# Mutating a nanobody against Nitratiruptor cytochrome c

Target, cytochrome c from Nitratiruptor (possibly one domain): MQIEMQKFAAGMELMQKGILYNCKECLDDGADRILKNIKVLEKVDVKHFLPESQKYAYKFAQKTAKLIEMYAKDAKEAFAKGNMEDVMNDHAQLLRQCNSCHMRIRGW

Starting nanobody, numbered sequentially: DVQLQASGGGSVQAGGSLRLSCVASQNISSSYITGWYRQVPGSQRERVALIYKDVSSYAGSVEGRFTISRDNAKNSIYLQMNNLKPEDSAVYYCRAVSSETYWGQGTQVTVSS

The two are predicted to dock like this:
């Protein structure tokens, strides 16, 4: 879990560099790292003995992973089309999803 | 190439409802990111709602009032707009994204107070 958050943060930093320096390779590399990392999380076998609170957290994590996938994919296309407003919105939403997950997991 | 046909706009009084439809010319799978944007003359087009697989997201100004949905069998995306306000008046465009971005031609929504 902590290692996956570090990989997410690295991807976010690359996307930010892509935005600030208008670097397509940076944006794509950052987004692709996030997409790769989230696919690993989607396939992680959850321990079959889960309390009710952890069961809810798993469903929340699945929804969050799909939102992250959506925003990362959209950001790559938006950047390719020069729609920087959408790129910035998608990047902000990725950060929002990370913060939302952090807050809920801490409440376990 | 995917062609998108938006419809369902019109004039309605504040507090009313409208349902926008967007029909694709070919099968748009759940792997497409689809959604609705709106534009008031003189402003940038703004994101209203997105749907991807079984998740959706909304602009804060419409959350709780608008609902985006998809019917894959009909190659259609919908925007149910409830409790409409004058500030919702705009041309609404549907969008679909995969390796390319496709836009509909837009449908006018006018909300009078």
């Amino acid at each position: 879990m902590q290692i996956e958050m570090q990989k997410f943060a690295a991807g976010m930093e690359l996307m930010q560099k892509g935005i600030l320096y208008n670097c397509k390779e940076c944006l794509d590399d950052g987004a692709d790292r996030i997409l790769k990392n989230i696919k690993v999380l989607e396939k992680v076998d959850v321990k079959h003995f889960l309390p009710e609170s952890q069961k809810y957290a798993y469903k929340f994590a699945q929804k969050t992973a799909k939102l992250i996938e959506m925003y990362a994919k959209d950001a790559k296309e938006a950047f390719a089309k020069g729609n920087m407003e959408d790129v910035m919105n998608d990047h902000a939403q990725l950060l929002r999803q990370c913060n939302s997950c952090h807050m809920r997991i801490r409440g376990w | 190439d995917v062609q998108l046909q938006a419809s369902g706009g019109g004039s309605v009084q504040a507090g009313g409802s409208l349902r926008l439809s967007c029909v694709a010319s070919q099968n748009i799978s759940s792997s497409y990111i689809t959604g609705w944007y709106r534009q008031v003359p003189g402003s940038q087009r703004e994101r209203v709602a997105l749907i991807y697989k079984d998740v959706s997201s909304y602009a804060g100004s419409v959350e709780g009032r608008f609902t985006i949905s998809r019917d894959n069998a009909k190659n259609s995306i919908y925007l149910q707009m409830n409790n409409l306000k004058p500030e919702d008046s705009a041309v609404y465009y549907c969008r679909a994204v995969s390796s390319e971005t496709y836009w509909g031609q837009g449908t006018q929504v006018t909300v009078s107070s």

All structures here are predictions, and the binding outcomes are computed from them rather than measured.

## Trial 1: S31D/T34L

What follows from putting aspartate and leucine into CDR1?

Result: The variant is predicted to bind better and becomes the incumbent. Neither original residue holds a steady target contact. Asp31 now grazes target Lys73, suggesting charge attraction, while Leu34 stays out of contact. Neither mutation can be credited alone.

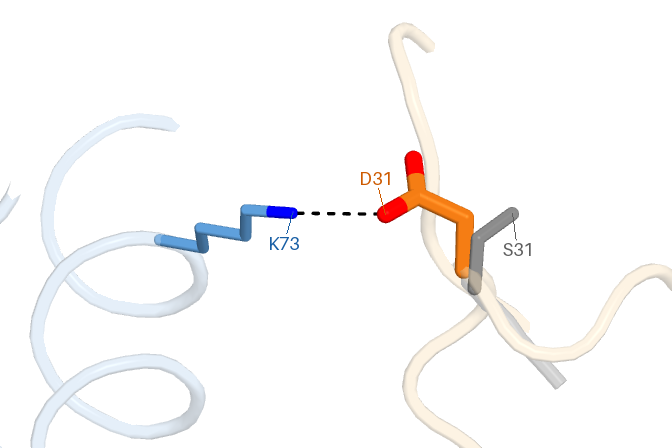
S31D beside target Lys73, with the old side chain gray, the new one orange and target residues blue. Dashes in these pictures mark polar contacts in a single prediction; only those that persist from model to model count as bonds in the text.

## Trial 2: D31L/Y52L

Can leucine serve at CDR1 position 31 and CDR2 position 52?

Result: Predicted binding is far weaker, with no reliable placement on the target. In the incumbent, Tyr52 hydrogen-bonds to target Glu69 and Lys73 and rests against Glu69 and Met70. Leucine lacks its ring and hydroxyl, which probably matters more than Asp31's marginal contact.

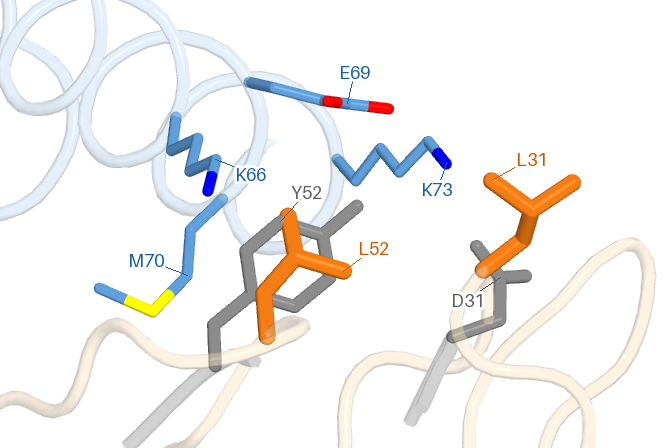
Y52L and D31L with target Lys66, Glu69, Met70 and Lys73.

## Trial 3: Y52F/S99R

What if Tyr52 sheds its hydroxyl and CDR3 gains an arginine?

Result: The variant underperforms in silico. Phe52 still lies against target Glu69 and Met70, but the hydrogen bonds disappear, a plausible cost. Arg99, like serine, only brushes target Glu77. Elsewhere, Arg95 loses its salt bridge to target Asp86, and Thr101 its backbone hydrogen bond to Glu77.

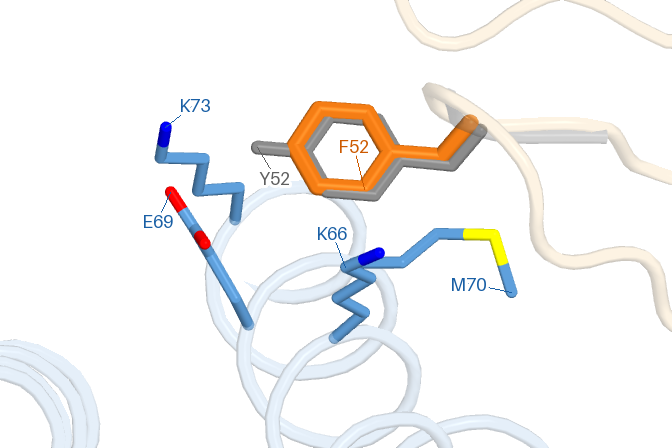
Y52F with target Lys66, Glu69, Met70 and Lys73.

## Trial 4: I33A/S98R

How does a smaller CDR1 side chain combine with a larger one in CDR3?

Result: This pair is predicted to bind much worse and yields no dependable complex. Ile33 sits against target Met70, Lys73 and Asp74, a surface alanine is probably too short to cover. Ser98 only skims target Glu77, and arginine's effect there is unresolved.

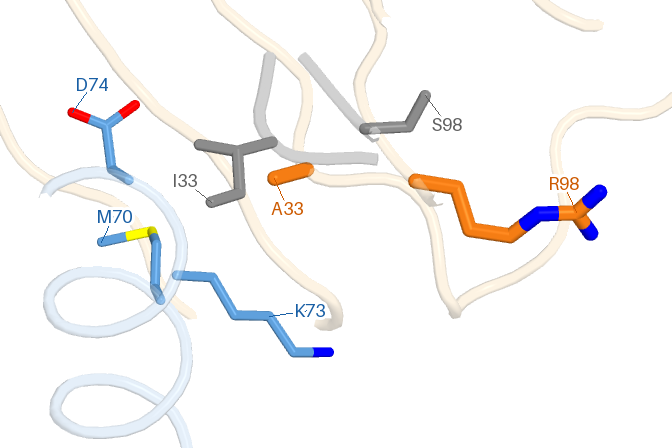
I33A and S98R with target Met70, Lys73 and Asp74.

## Trial 5: D31M/I33V

Do methionine and valine suit CDR1?

Result: Predicted binding drops sharply, and the nanobody's placement is uncertain. Valine trims one carbon from Ile33, perhaps loosening its fit against target Met70. Methionine also removes the negative charge near target Lys73, so either mutation could be responsible.

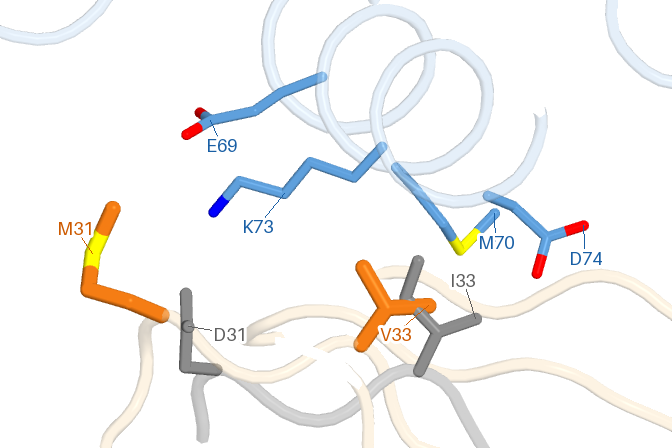
I33V and D31M with target Glu69, Met70, Lys73 and Asp74.

## Trial 6: S98K/T101L

What do lysine and leucine do in CDR3?

Result: The variant outperforms the incumbent in silico and replaces it. Thr101's hydrogen bonds to target Glu77 give way to Leu101 resting against target Lys81, while binder Glu100 loses its salt bridge to that lysine. Lys98, like serine, only grazes Glu77. Nonpolar contact with Lys81 and charge attraction to Glu77 may outweigh the losses.

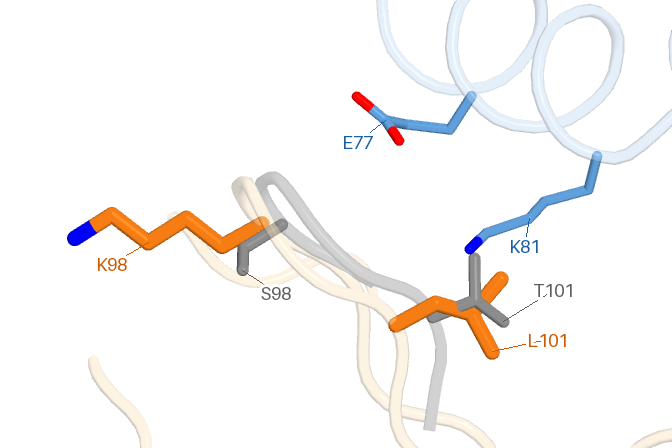
T101L and S98K with target Glu77 and Lys81.

## Trial 7: D54E/V55D

How does CDR2 respond to a longer acid and an additional one?

Result: Predicted binding is far weaker, without a credible docking arrangement. Asp54 forms a salt bridge with target Lys66, and Val55 nestles against target Lys63, Lys66 and Leu67. Glutamate could shift the bridge, while aspartate puts charge where the lysines' carbon chains and leucine seem to favor a nonpolar partner.

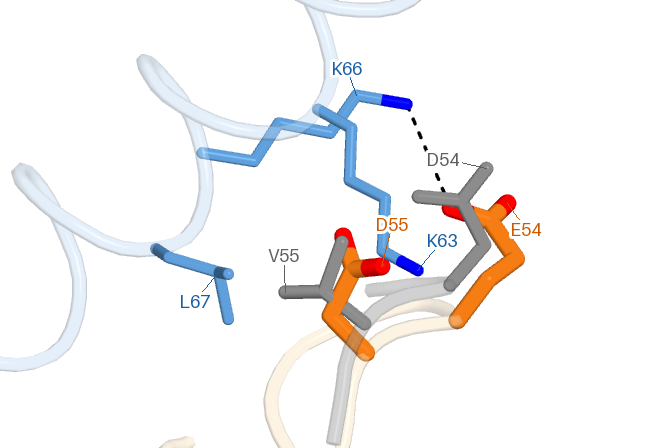
V55D and D54E with target Lys63, Lys66 and Leu67.

## Trial 8: V55P/S57L

Can CDR2 accommodate proline and leucine?

Result: The variant underperforms badly in silico, and no trustworthy complex emerges. Leucine's side chain cannot reproduce Ser57's hydrogen bond to target Tyr71. Proline restricts the backbone and may disturb the fit Val55 has against target Leu67.

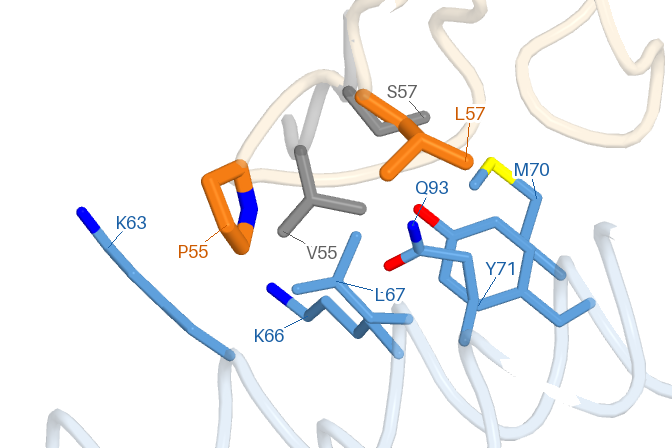
V55P and S57L laid onto the earlier design's pose, with target Lys63, Lys66, Leu67, Met70, Tyr71 and Gln93.

## Trial 9: R95W/K98T

What happens when CDR3 trades positive residues for neutral ones?

Result: The design is predicted to bind far worse, with its position unresolved. Arg95 forms a salt bridge with target Asp74, which bulky, uncharged tryptophan cannot replace. That is the likelier problem, since Lys98 only skirts target Glu77.

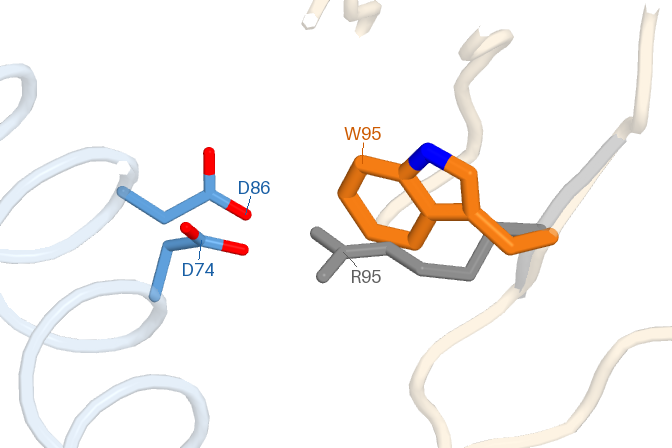
R95W laid onto the earlier design's pose, with target Asp74 and Asp86.

## Trial 10: Y52F/R95Y

How do phenylalanine in CDR2 and tyrosine in CDR3 fare together?

Result: Predicted binding is much weaker. Phe52 again keeps the ring contacts but loses the hydrogen bonds to target Glu69 and Lys73. Tyr95 replaces the salt bridge to target Asp74 with a hydrogen bond. Framework Arg47 gains contact with target Asp86, apparently too little to compensate.

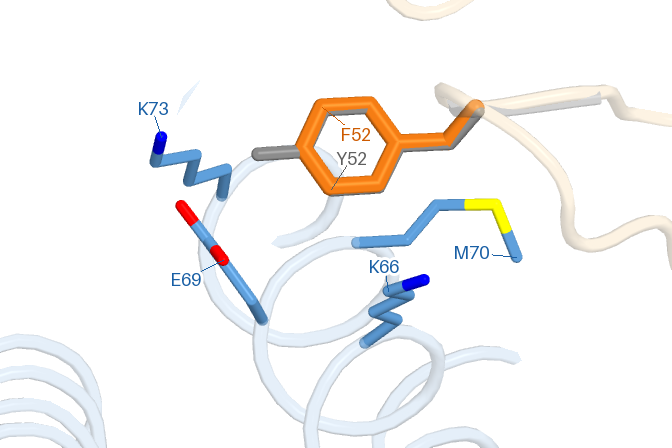
Y52F with target Lys66, Glu69, Met70 and Lys73.

## Trial 11: S57R/V97P

What comes of arginine in CDR2 and proline in CDR3?

Result: Predicted binding is about the same, so the incumbent stays. Position 57 exchanges its hydrogen bond to target Tyr71 for contact with target Leu67 and Met70. Pro97 touches target Glu77 more lightly than valine does.

Elsewhere, Tyr52 settles against target Lys73 and Arg95 gains a salt bridge to Glu77. Tyr37's close contact and Arg47's salt bridge with target Asp86 disappear, as does Leu101's contact with target Lys81. Gains and losses seem to cancel.

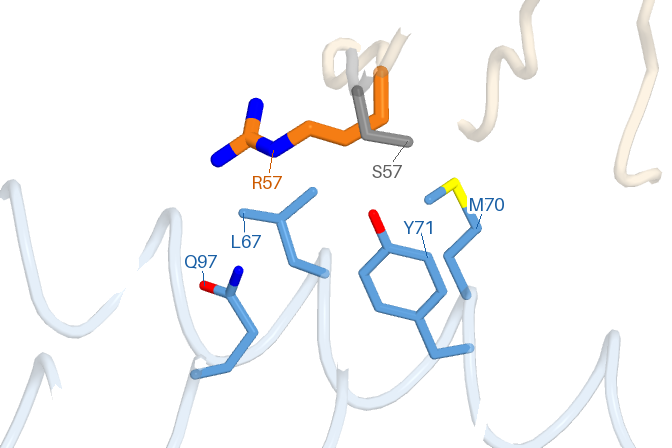
S57R with target Leu67, Met70, Tyr71 and Gln97.

## Trial 12: S57D/S99G

How do aspartate in CDR2 and glycine in CDR3 compare with serine?

Result: Predicted binding is stronger, making this the incumbent. Asp57 preserves the hydrogen bond to target Tyr71, and its charged group may be a better acceptor. Gly99 brushes target Glu77, where Ser99 has no steady contact. These small differences do not clearly explain the gain.

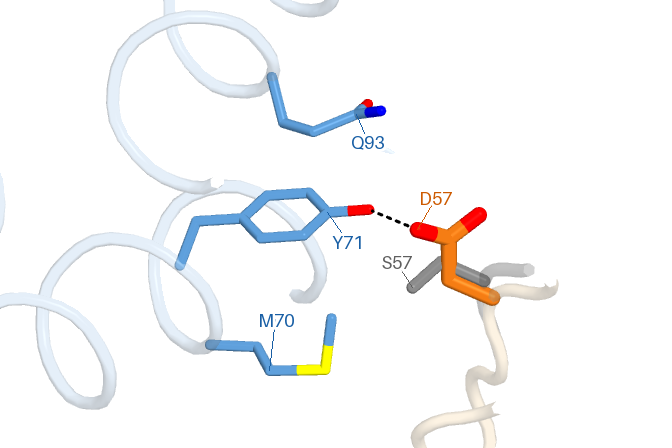
S57D with target Met70, Tyr71 and Gln93.

## Trial 13: D57S/V97F

What if serine returns to position 57 and phenylalanine enters CDR3?

Result: The variant is predicted to bind worse. Ser57 retains the hydrogen bond to target Tyr71 and also leans on it, while Phe97 meets target Glu77 as valine does. However, Ile33 loses contact with target Lys73, and Tyr37's close contact and Arg95's salt bridge with target Asp86 vanish. The larger ring may shift the interface, though the reversion could also contribute.

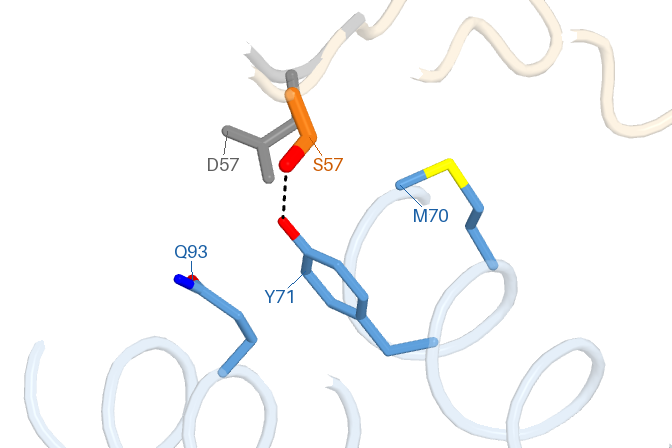
D57S with target Met70, Tyr71 and Gln93.

## Trial 14: V55Q/V97K

Can polar side chains stand in for the valines in CDR2 and CDR3?

Result: The design underperforms heavily in silico, with no convincing placement. Val55 fits against target Lys63, Lys66 and Leu67, and Val97 against target Glu77. Longer, polar replacements may fit poorly, even though lysine complements Glu77's charge.

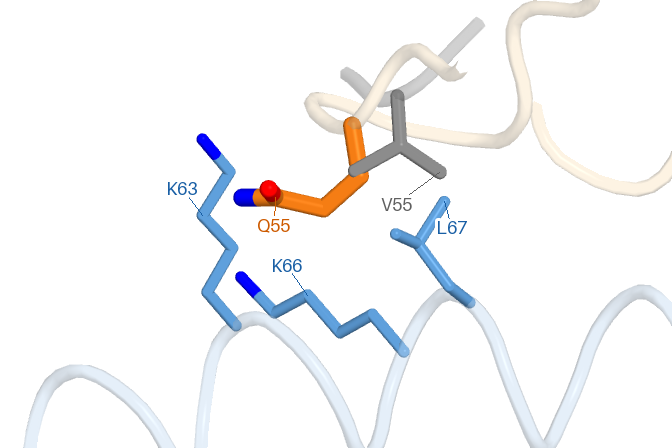
V55Q with target Lys63, Lys66 and Leu67.

## Trial 15: Y52F/V55P

What happens when phenylalanine and proline share CDR2?

Result: Predicted binding falls steeply, and the complex cannot be modelled reliably. Phenylalanine lacks the hydroxyl for bonding to target Glu69 and Lys73, and proline may distort the loop beside target Leu67. Both appeared in earlier losing pairs, but neither has been tested alone.

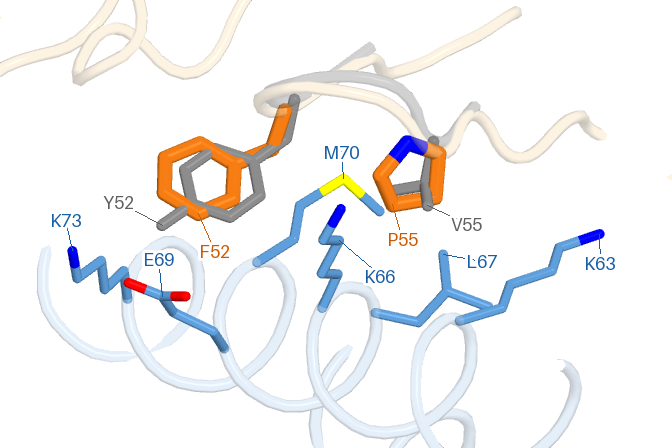
Y52F and V55P with target Lys63, Lys66, Leu67, Glu69, Met70 and Lys73.

## Trial 16: Y52L/S56T

Do leucine and threonine work together in CDR2?

Result: This variant is predicted to bind far worse, and its orientation remains uncertain. Ser56 only grazes target Leu67, and threonine is a modest change. Losing Tyr52's ring against target Met70, along with its hydrogen bonds, is the more plausible cause.

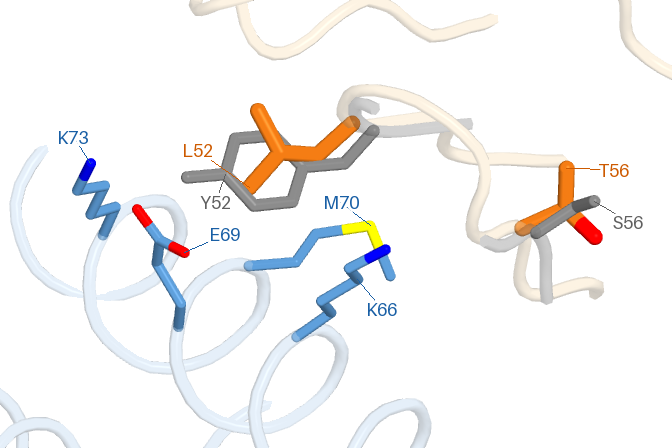
Y52L and S56T with target Lys66, Glu69, Met70 and Lys73.

## The final design

The best design comes from trial 12 and carries S31D/T34L/S57D/S98K/S99G/T101L. It is predicted to bind far better than the starting nanobody, with moderate confidence in the modelled interface.

Final sequence: DVQLQASGGGSVQAGGSLRLSCVASQNISSDYILGWYRQVPGSQRERVALIYKDVSDYAGSVEGRFTISRDNAKNSIYLQMNNLKPEDSAVYYCRAVKGELYWGQGTQVTVSS

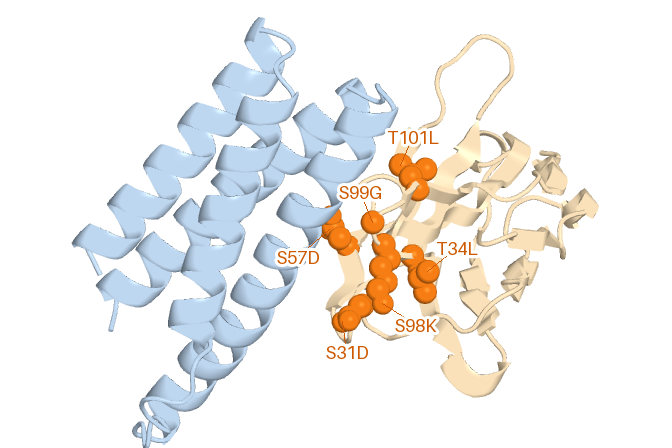
The whole final complex, with the target pale blue, the binder pale orange and side chains that differ from the start as orange spheres.

## What this target wants

Because mutations came in pairs, individual preferences are inferences. Along the target's helices, the predictions favor nonpolar contact framed by complementary charges. Binder Ile33, Leu50 and Tyr52 cover target Met70, with the tyrosine hydroxyl available to Glu69 and Lys73. Compact, nonpolar Val55 suits target Leu67 and its neighboring lysines.

Positive binder residues meet the target's acids: Arg47 pairs with Asp74, Asp86 and Asp90, Arg95 with Asp74 and Asp86, and Lys53 with Glu69. Binder Tyr37 also hydrogen-bonds to Asp86. Acidic binder residues meet target lysines, Asp54 at Lys66 and Glu100 at Lys81, where the salt bridge is present again in the final model.

The predicted gains come around this core, in pairs that include an acid at position 31 near target Lys73, aspartate at 57 facing target Tyr71, and leucine at 101 against target Lys81. The predictions disfavor shrinking Ile33, replacing Tyr52, putting polar residues or proline at 55, and removing Arg95's charge. They also argue against a longer side chain at 97, beside target Glu77.